Scientist: A lone tryptophan sits among histidines and aliphatic side chains at this site on an Acinetobacter TetR-like C-terminal domain-containing protein. We start from an 82-residue minibinder.

Target: MVRLTMQIDQALTQAASLSPLEQYRALGQAFLIWAFENPHHFQVISTRTVIDFEGSGLRVSNDKIRRQMRQLLNDAVSSGELVGISAEDALLSTRALAYGLARMNIDGQLQSWDVESGNYLGLAQRLINEQIDRLKR

Starting binder: MSIEEQMMNMLNIMLKVVKQYVDIDPDAKKLYKRLKKYKKKLEKFIKENDDGDDDDDEDDKAFLKDIRKFLNEAFEFLLKYI

A model of the two together, with the target as the first chain:
């Protein structure tokens, strides 16, 4: 997971002076950009039925990224940026939407829903931003 | 979907990814050739199991185990490009 990790690290470095929730937003956007620009690479890591995920290097990289995401959301709750939702629920809901949109894209399902003249990345970015904005106080 | 079809799907996805690197990484070129060979072997395996009596023999189990081991090795290689 060298390239995805590099893009995430670059986004977090560029957002380092921002609040924890805005850093989390930058991480989510970096993932969406990578997944939509690299659909076959995303398909390899998101198709686990014949791969030993638990024994793979993907498990290790995912655990690192998950810890970074959890820490940012814990910090957002502690700072008062997130109210009325736990860090865990915010993590699961935002991950589910981002991952789901990326899977819908590689499965060709966004085309079936007649989405905005083929700007599927732009739609995904907007939907994640709207979700995160709803999590704010 | 059968396990053989799932393996075929993964081979095809991996071929699309590895092909992007065959001109710049000799190890990717070797992996691409191995992916194509395993794809042909799996196609033959599927055809033979459709056409004949497959008595659940140890050779079939060993072949599927070999492909699964190969797919995990290929997956680990591809993580550097992911």

Colleague: Every structure and binding effect here is computed, not measured. The residues being changed are the binder's, and the partners they contact are the target's.

Scientist: What do Val17Tyr, Leu79Tyr and Ile82Leu do? Val17 touches His40 and His41, and Leu79 meets Met1, Gly57 and Leu58. Ile82 bonds to Leu4's backbone and rests against that tryptophan, Trp34, plus His41, Val44 and Ile45.

Colleague: The modelled interface deteriorates sharply, leaving no reliable placement. The tyrosines may be too bulky, but no single change can be blamed.

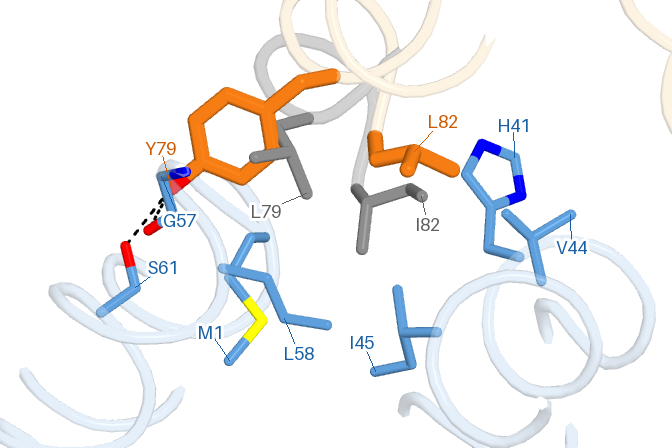
Ile82Leu and Leu79Tyr near target Ile45 and Leu58, with old side chains gray, new ones orange and target residues blue. Only one of the repeated predictions is pictured each time, with dashes for its possible hydrogen bonds; a bond that most other predictions lack is treated as absent in the text.

Scientist: What about Gln6Leu, Val17Ser, Leu71Ile and Glu76Asn? Gln6 hydrogen-bonds to Thr49, Val17 meets the histidines, Leu71 touches Val50, and Glu76 engages Ser56 and Gly57's backbone.

Colleague: This variant is predicted to bind worse. Ser17 bonds to His41 and Asn76 keeps the old contacts, but Leu6 cannot make the Thr49 bond and Ile71 only grazes Val50. Those losses may outweigh the gain.

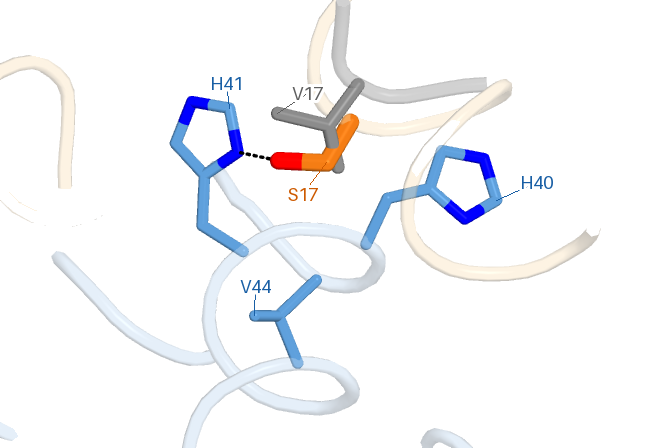
Val17Ser beside target His40, His41 and Val44.

Scientist: And Asn72Phe, Leu79Tyr and Tyr81Gln? Asn72 touches Ile51 and bonds to Asp52's backbone, Leu79 lies against Gly57 and Leu58, and Tyr81 skims Arg3 and His41.

Colleague: They are predicted to diminish binding greatly, and no dependable complex emerges. Tyr79 recurs, suggesting a poor fit, though phenylalanine also removes the polar side chain at 72.

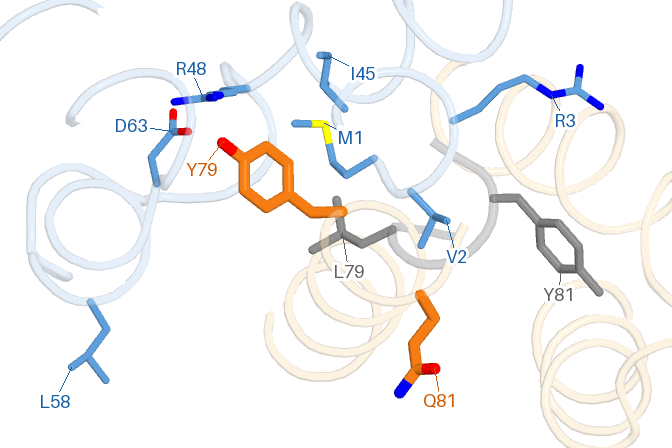
Leu79Tyr and Tyr81Gln near target Met1, Arg3 and Leu58.

Scientist: How do Gln6Asn, Met10Leu and Lys80Met fare? Gln6 bonds to Thr49, Met10 touches Thr47 and Val50, and Lys80 brushes the target's N-terminus.

Colleague: Predicted binding is about the same. The shorter Asn6 loses its bond, Leu10 adds Ile51, and Met80 stays peripheral. Small gains and losses may cancel.

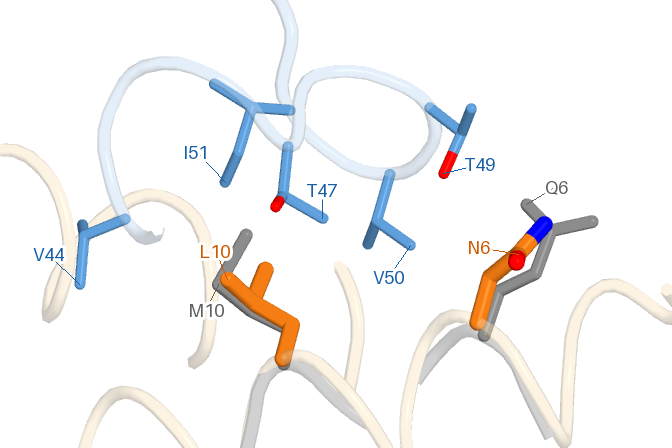
Met10Leu and Gln6Asn near target Thr47, Thr49, Val50 and Ile51.

Scientist: Consider Ile13Gln, Asn72Arg and Ile82Trp. Ile13 touches Gln43 and Val44, Asn72 meets Ile51 and Asp52, and Ile82 sits by Trp34.

Colleague: The variant is predicted to bind far worse, with no trustworthy pose. Tryptophan could crowd the pocket at 82, and glutamine brings polarity against Val44, but both are guesses.

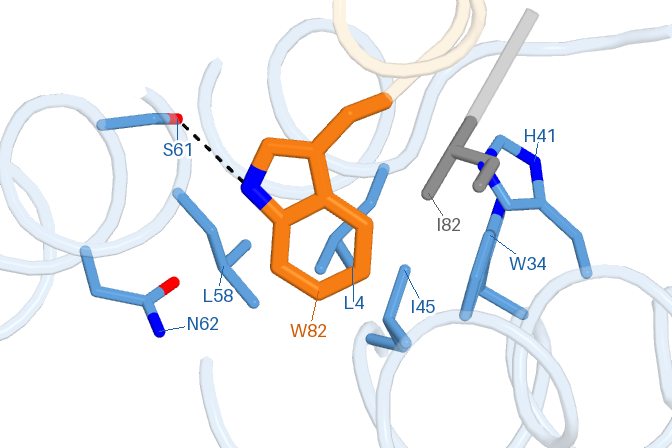
Ile82Trp near target Leu4, Trp34 and Ile45.

Scientist: What happens with Met10Tyr, Leu79Ala and Tyr81Phe? Met10 lies against Thr47 and Val50, Leu79 meets Met1, Gly57 and Leu58, and Tyr81 is marginal.

Colleague: The modelled interface improves, and this becomes the parent sequence. Tyr10 covers Val44, Thr47, Val50 and Ile51 and bonds to Val44's backbone. Ala79 keeps only Leu58, Phe81 stays marginal, and the binder's Arg68 gains a bond to Val50's backbone. A ring with a hydroxyl plausibly suits this greasy patch with exposed backbone, though its contribution isn't isolated.

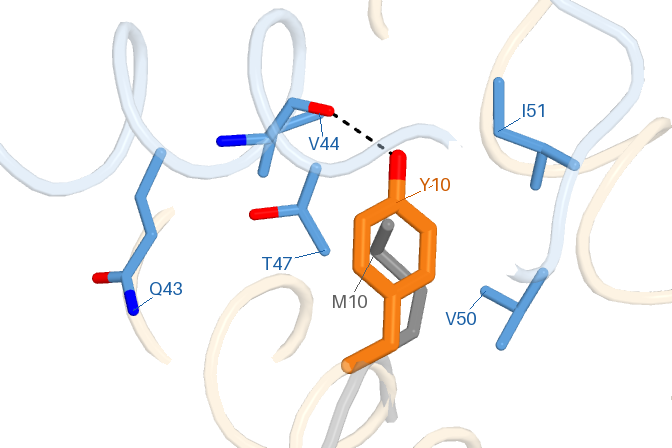
Met10Tyr against target Val44, Thr47, Val50 and Ile51.

Scientist: From that parent, what of Ile13Ala, Arg68Lys, Lys80Arg and Ile82Thr? Ile13 touches Gln43 and Val44, Arg68 bonds to Val50, and Lys80 skims Arg3. Ile82 now meets Trp34, Ile45 and Leu58 and bonds to Leu4 and Thr5.

Colleague: Predicted binding drops steeply. Arg80's backbone bonds to Arg3, but Ala13 loses Val44, Lys68 loses its bond, and Thr82 gives up Leu58 and Thr5. Reduced nonpolar contact probably contributes.

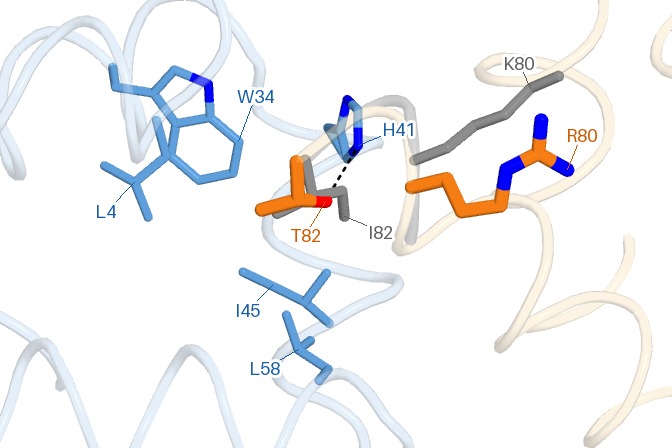
Ile82Thr and Lys80Arg, with target Leu4, Trp34, Ile45 and Leu58.

Scientist: And Lys41Leu, Asn72Thr and Ala79Leu? The binder's Lys41, on helix 2, has no lasting contact. Asn72 meets Ile51 and Asp52, and Ala79 touches Leu58.

Colleague: These are predicted to diminish binding. Leu41 stays clear of the target, Thr72 keeps the Asp52 bond but leaves Ile51, and Leu79 adds Gly57. The binder's Ile13 slips off Val44, but the contacts offer no clear explanation.

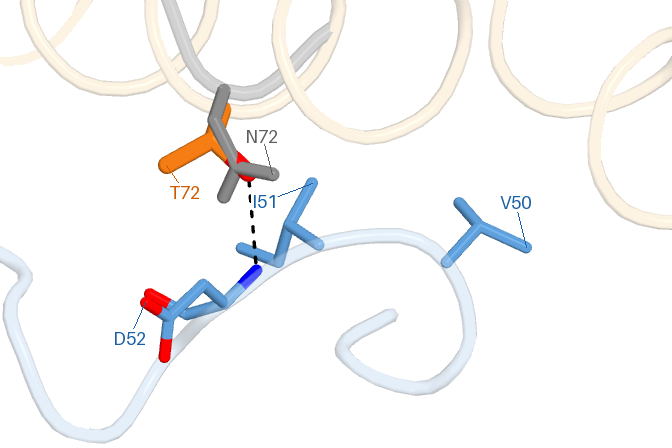
Asn72Thr beside target Val50, Ile51 and Asp52.

Scientist: What do Arg68Leu, Glu76Arg and Lys80Leu bring? Arg68 and Glu76 bond to the backbones of Val50 and Gly57, respectively, while Lys80 skims Arg3.

Colleague: The modelled interface deteriorates badly. Leu68 still touches Val50 and Arg76 touches Ser56, but both bonds vanish, and Leu80 remains peripheral. This stretch of target backbone seems to need polar partners of the appropriate shape.

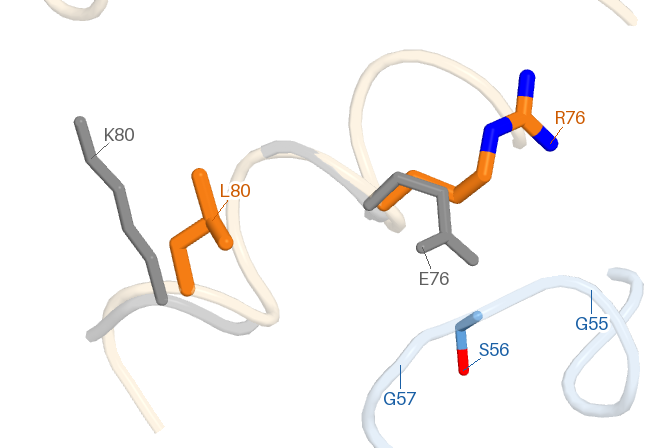
Glu76Arg and Lys80Leu, with target Gly55, Ser56 and Gly57.

Scientist: Take Ile13Gly, Phe75Trp, Lys80Glu and Phe81Tyr. Ile13 meets Gln43 and Val44, while Phe75 spans Val44, Ile45, Ile51, Phe53, Ser56 and Leu58. Lys80 and Phe81 only brush the target.

Colleague: Much worse binding is predicted, and the binder finds no convincing position. Glycine may destabilize helix 1, and tryptophan may overfill the space at 75.

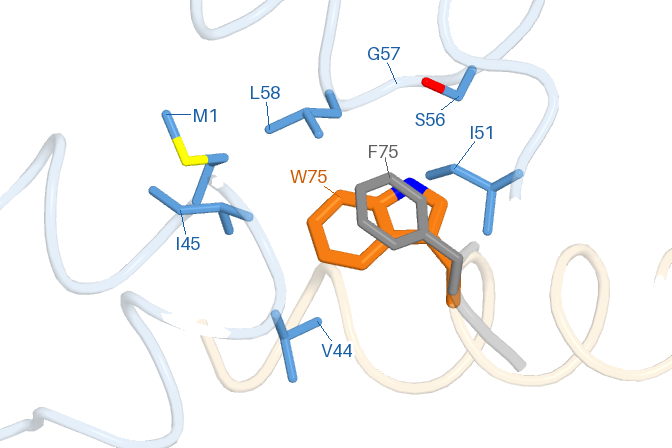
Phe75Trp among target Val44, Ile45, Ile51 and Leu58.

Scientist: How about Tyr10Phe, Leu71Asp and Ile82Leu? Tyr10 bonds to Val44, Leu71 touches Val50, and Ile82 meets Trp34, Ile45 and Leu58.

Colleague: They are predicted to diminish binding severely. Phe10 keeps the packing without the bond, Asp71 puts a charge against nonpolar Val50, and Leu82 loses Trp34 and Thr5 while gaining His41. Each could be costly.

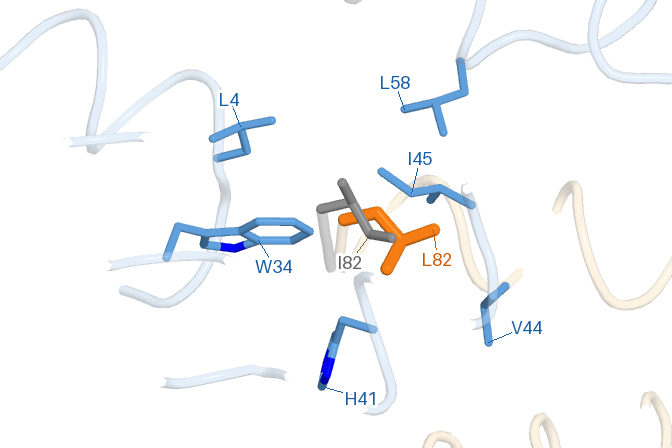
Ile82Leu near target Trp34, His41, Ile45 and Leu58.

Scientist: And Tyr10Leu, Phe75Ser and Ala79Arg? Tyr10 and Phe75 both cover Val44, Ile51 and their neighbors, and Ala79 touches Leu58.

Colleague: This variant is predicted to bind much worse. Leu10 retains only Thr47 and Val50, Ser75 only Ile51, and Arg79 lies against Gly57 and Leu58. Removing both rings while adding a charge probably leaves the hydrophobic surface poorly covered.

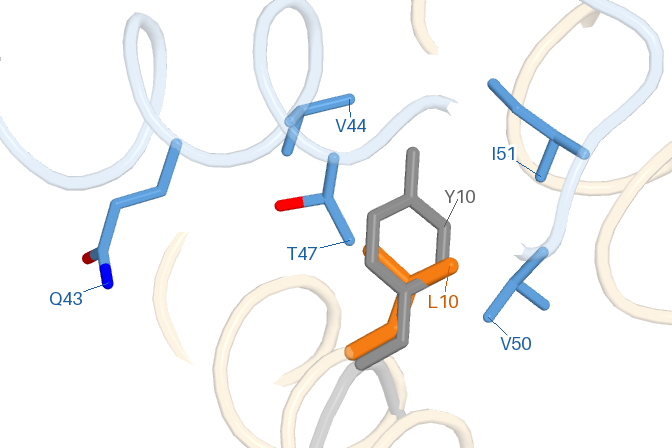
Tyr10Leu near target Val44, Thr47, Val50 and Ile51.

Scientist: What follows from Arg68Lys, Asn72Ser and Glu76Asp? The old residues bond to the backbones of Val50, Asp52 and Gly57, in that order.

Colleague: The modelled interface deteriorates. Ser72 and Asp76 preserve their bonds, whereas Lys68 merely rests against Val50 and Ile51. Losing arginine's bond is a plausible cause.

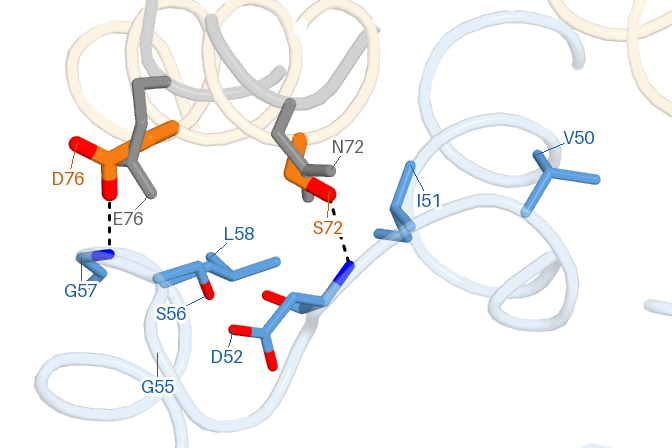
Asn72Ser and Glu76Asp along target Ile51, Asp52, Ser56 and Gly57.

Scientist: What of Gln20Ser, Tyr21Glu and Phe81Trp? Gln20 skims His41, Tyr21 touches Met1 and bonds to His41, and Phe81 brushes Met1, Arg3 and His41.

Colleague: Predicted binding hardly moves, so the parent sequence stays. Ser20 remains marginal, Glu21 keeps the His41 bond and forms a salt bridge with Arg3, and Trp81 contacts Arg3 and His41. At this probably exposed edge, new contacts may just replace those with water.

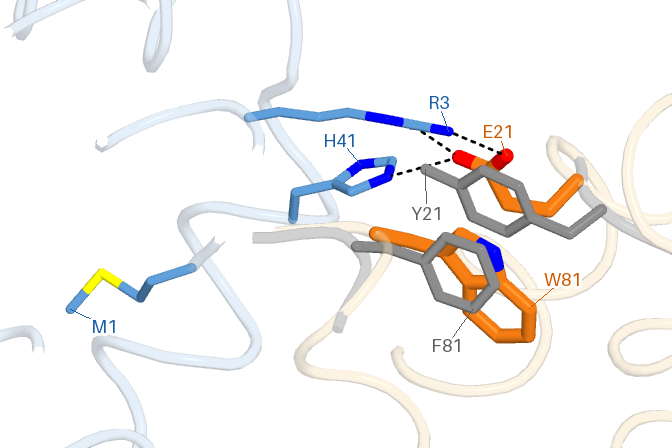
Tyr21Glu and Phe81Trp beside target Met1, Arg3 and His41.

Scientist: Consider Met7Trp, Ile24Phe, Asn72Ala and Ile82Thr. Met7 touches Val50, Ile24 has no stable partner, Asn72 bonds to Asp52, and Ile82 meets Trp34, Ile45 and Leu58.

Colleague: A large loss of binding is predicted. Trp7 bonds to Val50's backbone and Phe24 stays away, but Ala72 forfeits the Asp52 bond and Thr82 loses Leu58. The binder's Gln6 and Arg68 also lose their bonds, so the damage looks distributed.

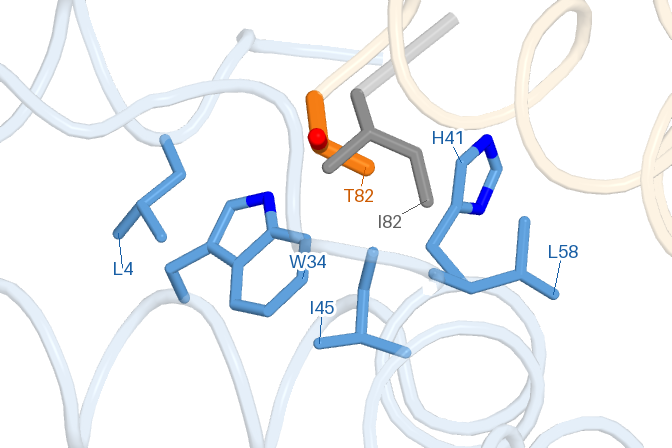
Ile82Thr near target Trp34, Ile45 and Leu58.

Scientist: And Ile3Val, Ile24Tyr, Leu78Ile and Phe81Tyr? Ile3 skims Thr49 and Val50, Ile24 has no stable partner, Leu78 grazes Val44, and Phe81 brushes Met1, Arg3 and His41.

Colleague: The modelled interface is essentially unchanged, and none is kept. Tyr24 reaches Met1 and Ile78 settles against Val44, while Val3 and Tyr81 contribute little. These fringe positions seem tolerant.

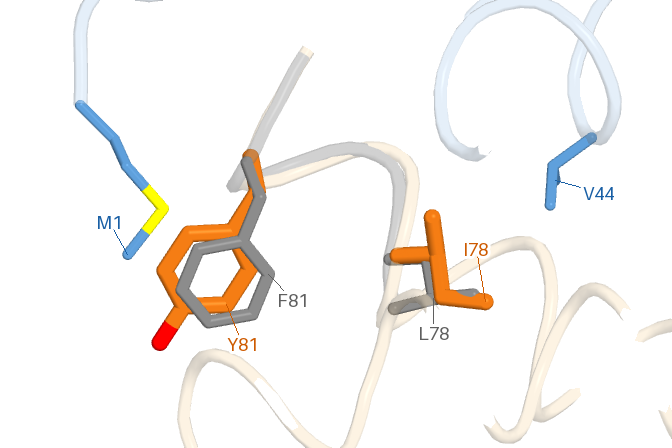
Phe81Tyr and Leu78Ile near target Met1 and Val44.

Scientist: What about Asn72Thr, Phe75Ala, Glu76Asp and Ala79Leu? Asn72 and Glu76 bond to Asp52 and Gly57, Phe75 spans the hydrophobic patch, and Ala79 touches Leu58.

Colleague: Together they are predicted to boost binding, giving a new parent sequence. Ala75 touches only Leu58, Thr72 and Asp76 keep the backbone bonds, and Leu79 reaches Gly57, Leu58 and Ser61. The binder's Arg68 now bonds to Ile51's backbone. Thr72, Leu79 and Asp76 all appear in earlier, poorer variants, so removing the ring may let helix 3 settle differently, although Phe75Ala is never tested alone.

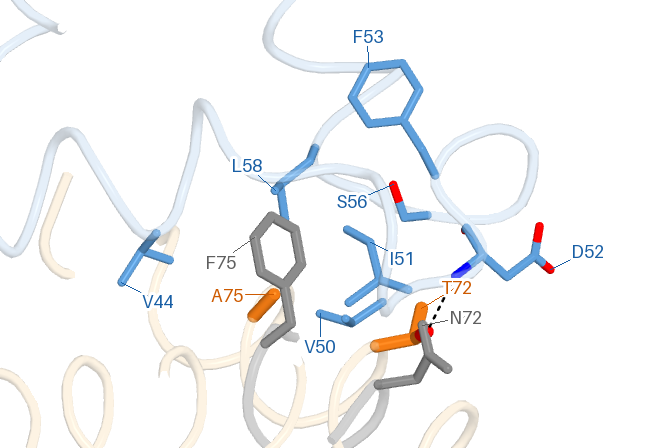
Phe75Ala and Asn72Thr near target Ile51, Asp52, Ser56 and Leu58.

Scientist: On that parent, how do Gln6Asn, Val17Asn and Phe81Trp fare? Gln6 bonds to Thr49, Val17 touches His40 and His41, and Phe81 skims Arg3 and His41.

Colleague: The variant is predicted to bind far worse. Asn6 loses its bond, Asn17 leaves His41 and bonds to His40's backbone, and Trp81's backbone bonds to Arg3. The other two changes appear in neutral variants, so suspicion falls on polar Asn17, though the parent differs.

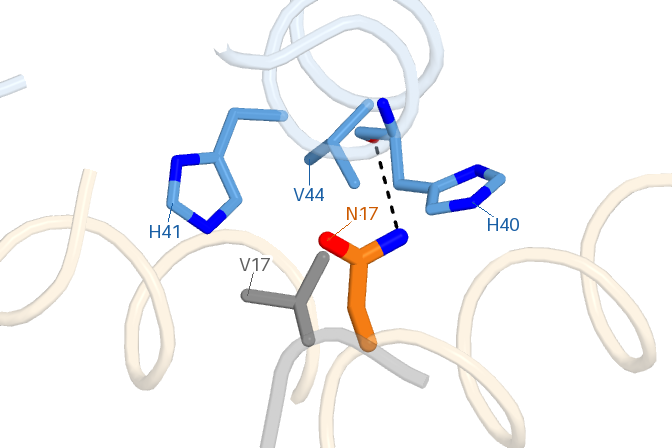
Val17Asn beside target His40, His41 and Val44.

Scientist: Which design is best overall?

Colleague: The one carrying Met10Tyr, Asn72Thr, Phe75Ala, Glu76Asp and Tyr81Phe, with Leu79 restored. It is predicted to bind far better than the start, with a confidently modelled interface.

Final binder: MSIEEQMMNYLNIMLKVVKQYVDIDPDAKKLYKRLKKYKKKLEKFIKENDDGDDDDDEDDKAFLKDIRKFLTEAADFLLKFI

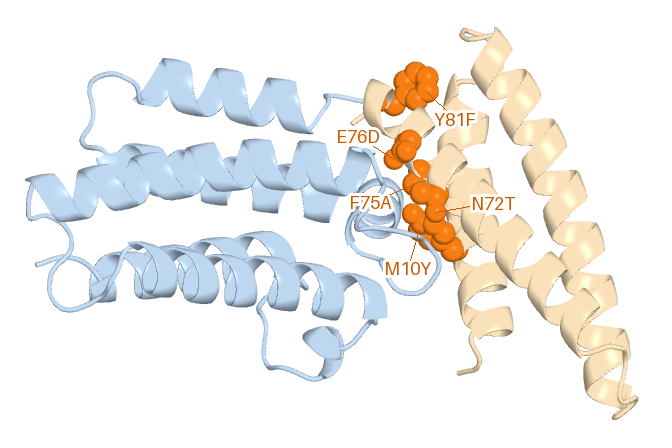
The final complex, with the target pale blue, the binder pale orange and side chains that differ from the start as orange spheres.

Scientist: So what does this target want from a binder?

Colleague: The predictions favor tyrosine at binder position 10, covering the target's Val44 to Ile51 patch, and isoleucine at 82 beside Trp34 and Ile45. They favor aliphatic residues at 13, 17 and 71, and alanine at 75 paired with leucine at 79. Arg68, Thr72 and Asp76 supply hydrogen bonds to the target's backbone from Ile51 to Gly57.

Since the changes come in groups, the warnings are inferences. Avoid replacing Ile82 or Arg68, putting tyrosine at 79, placing a charge at 71, or using polar residues at 17. Extra contacts at the rim bring little predicted benefit.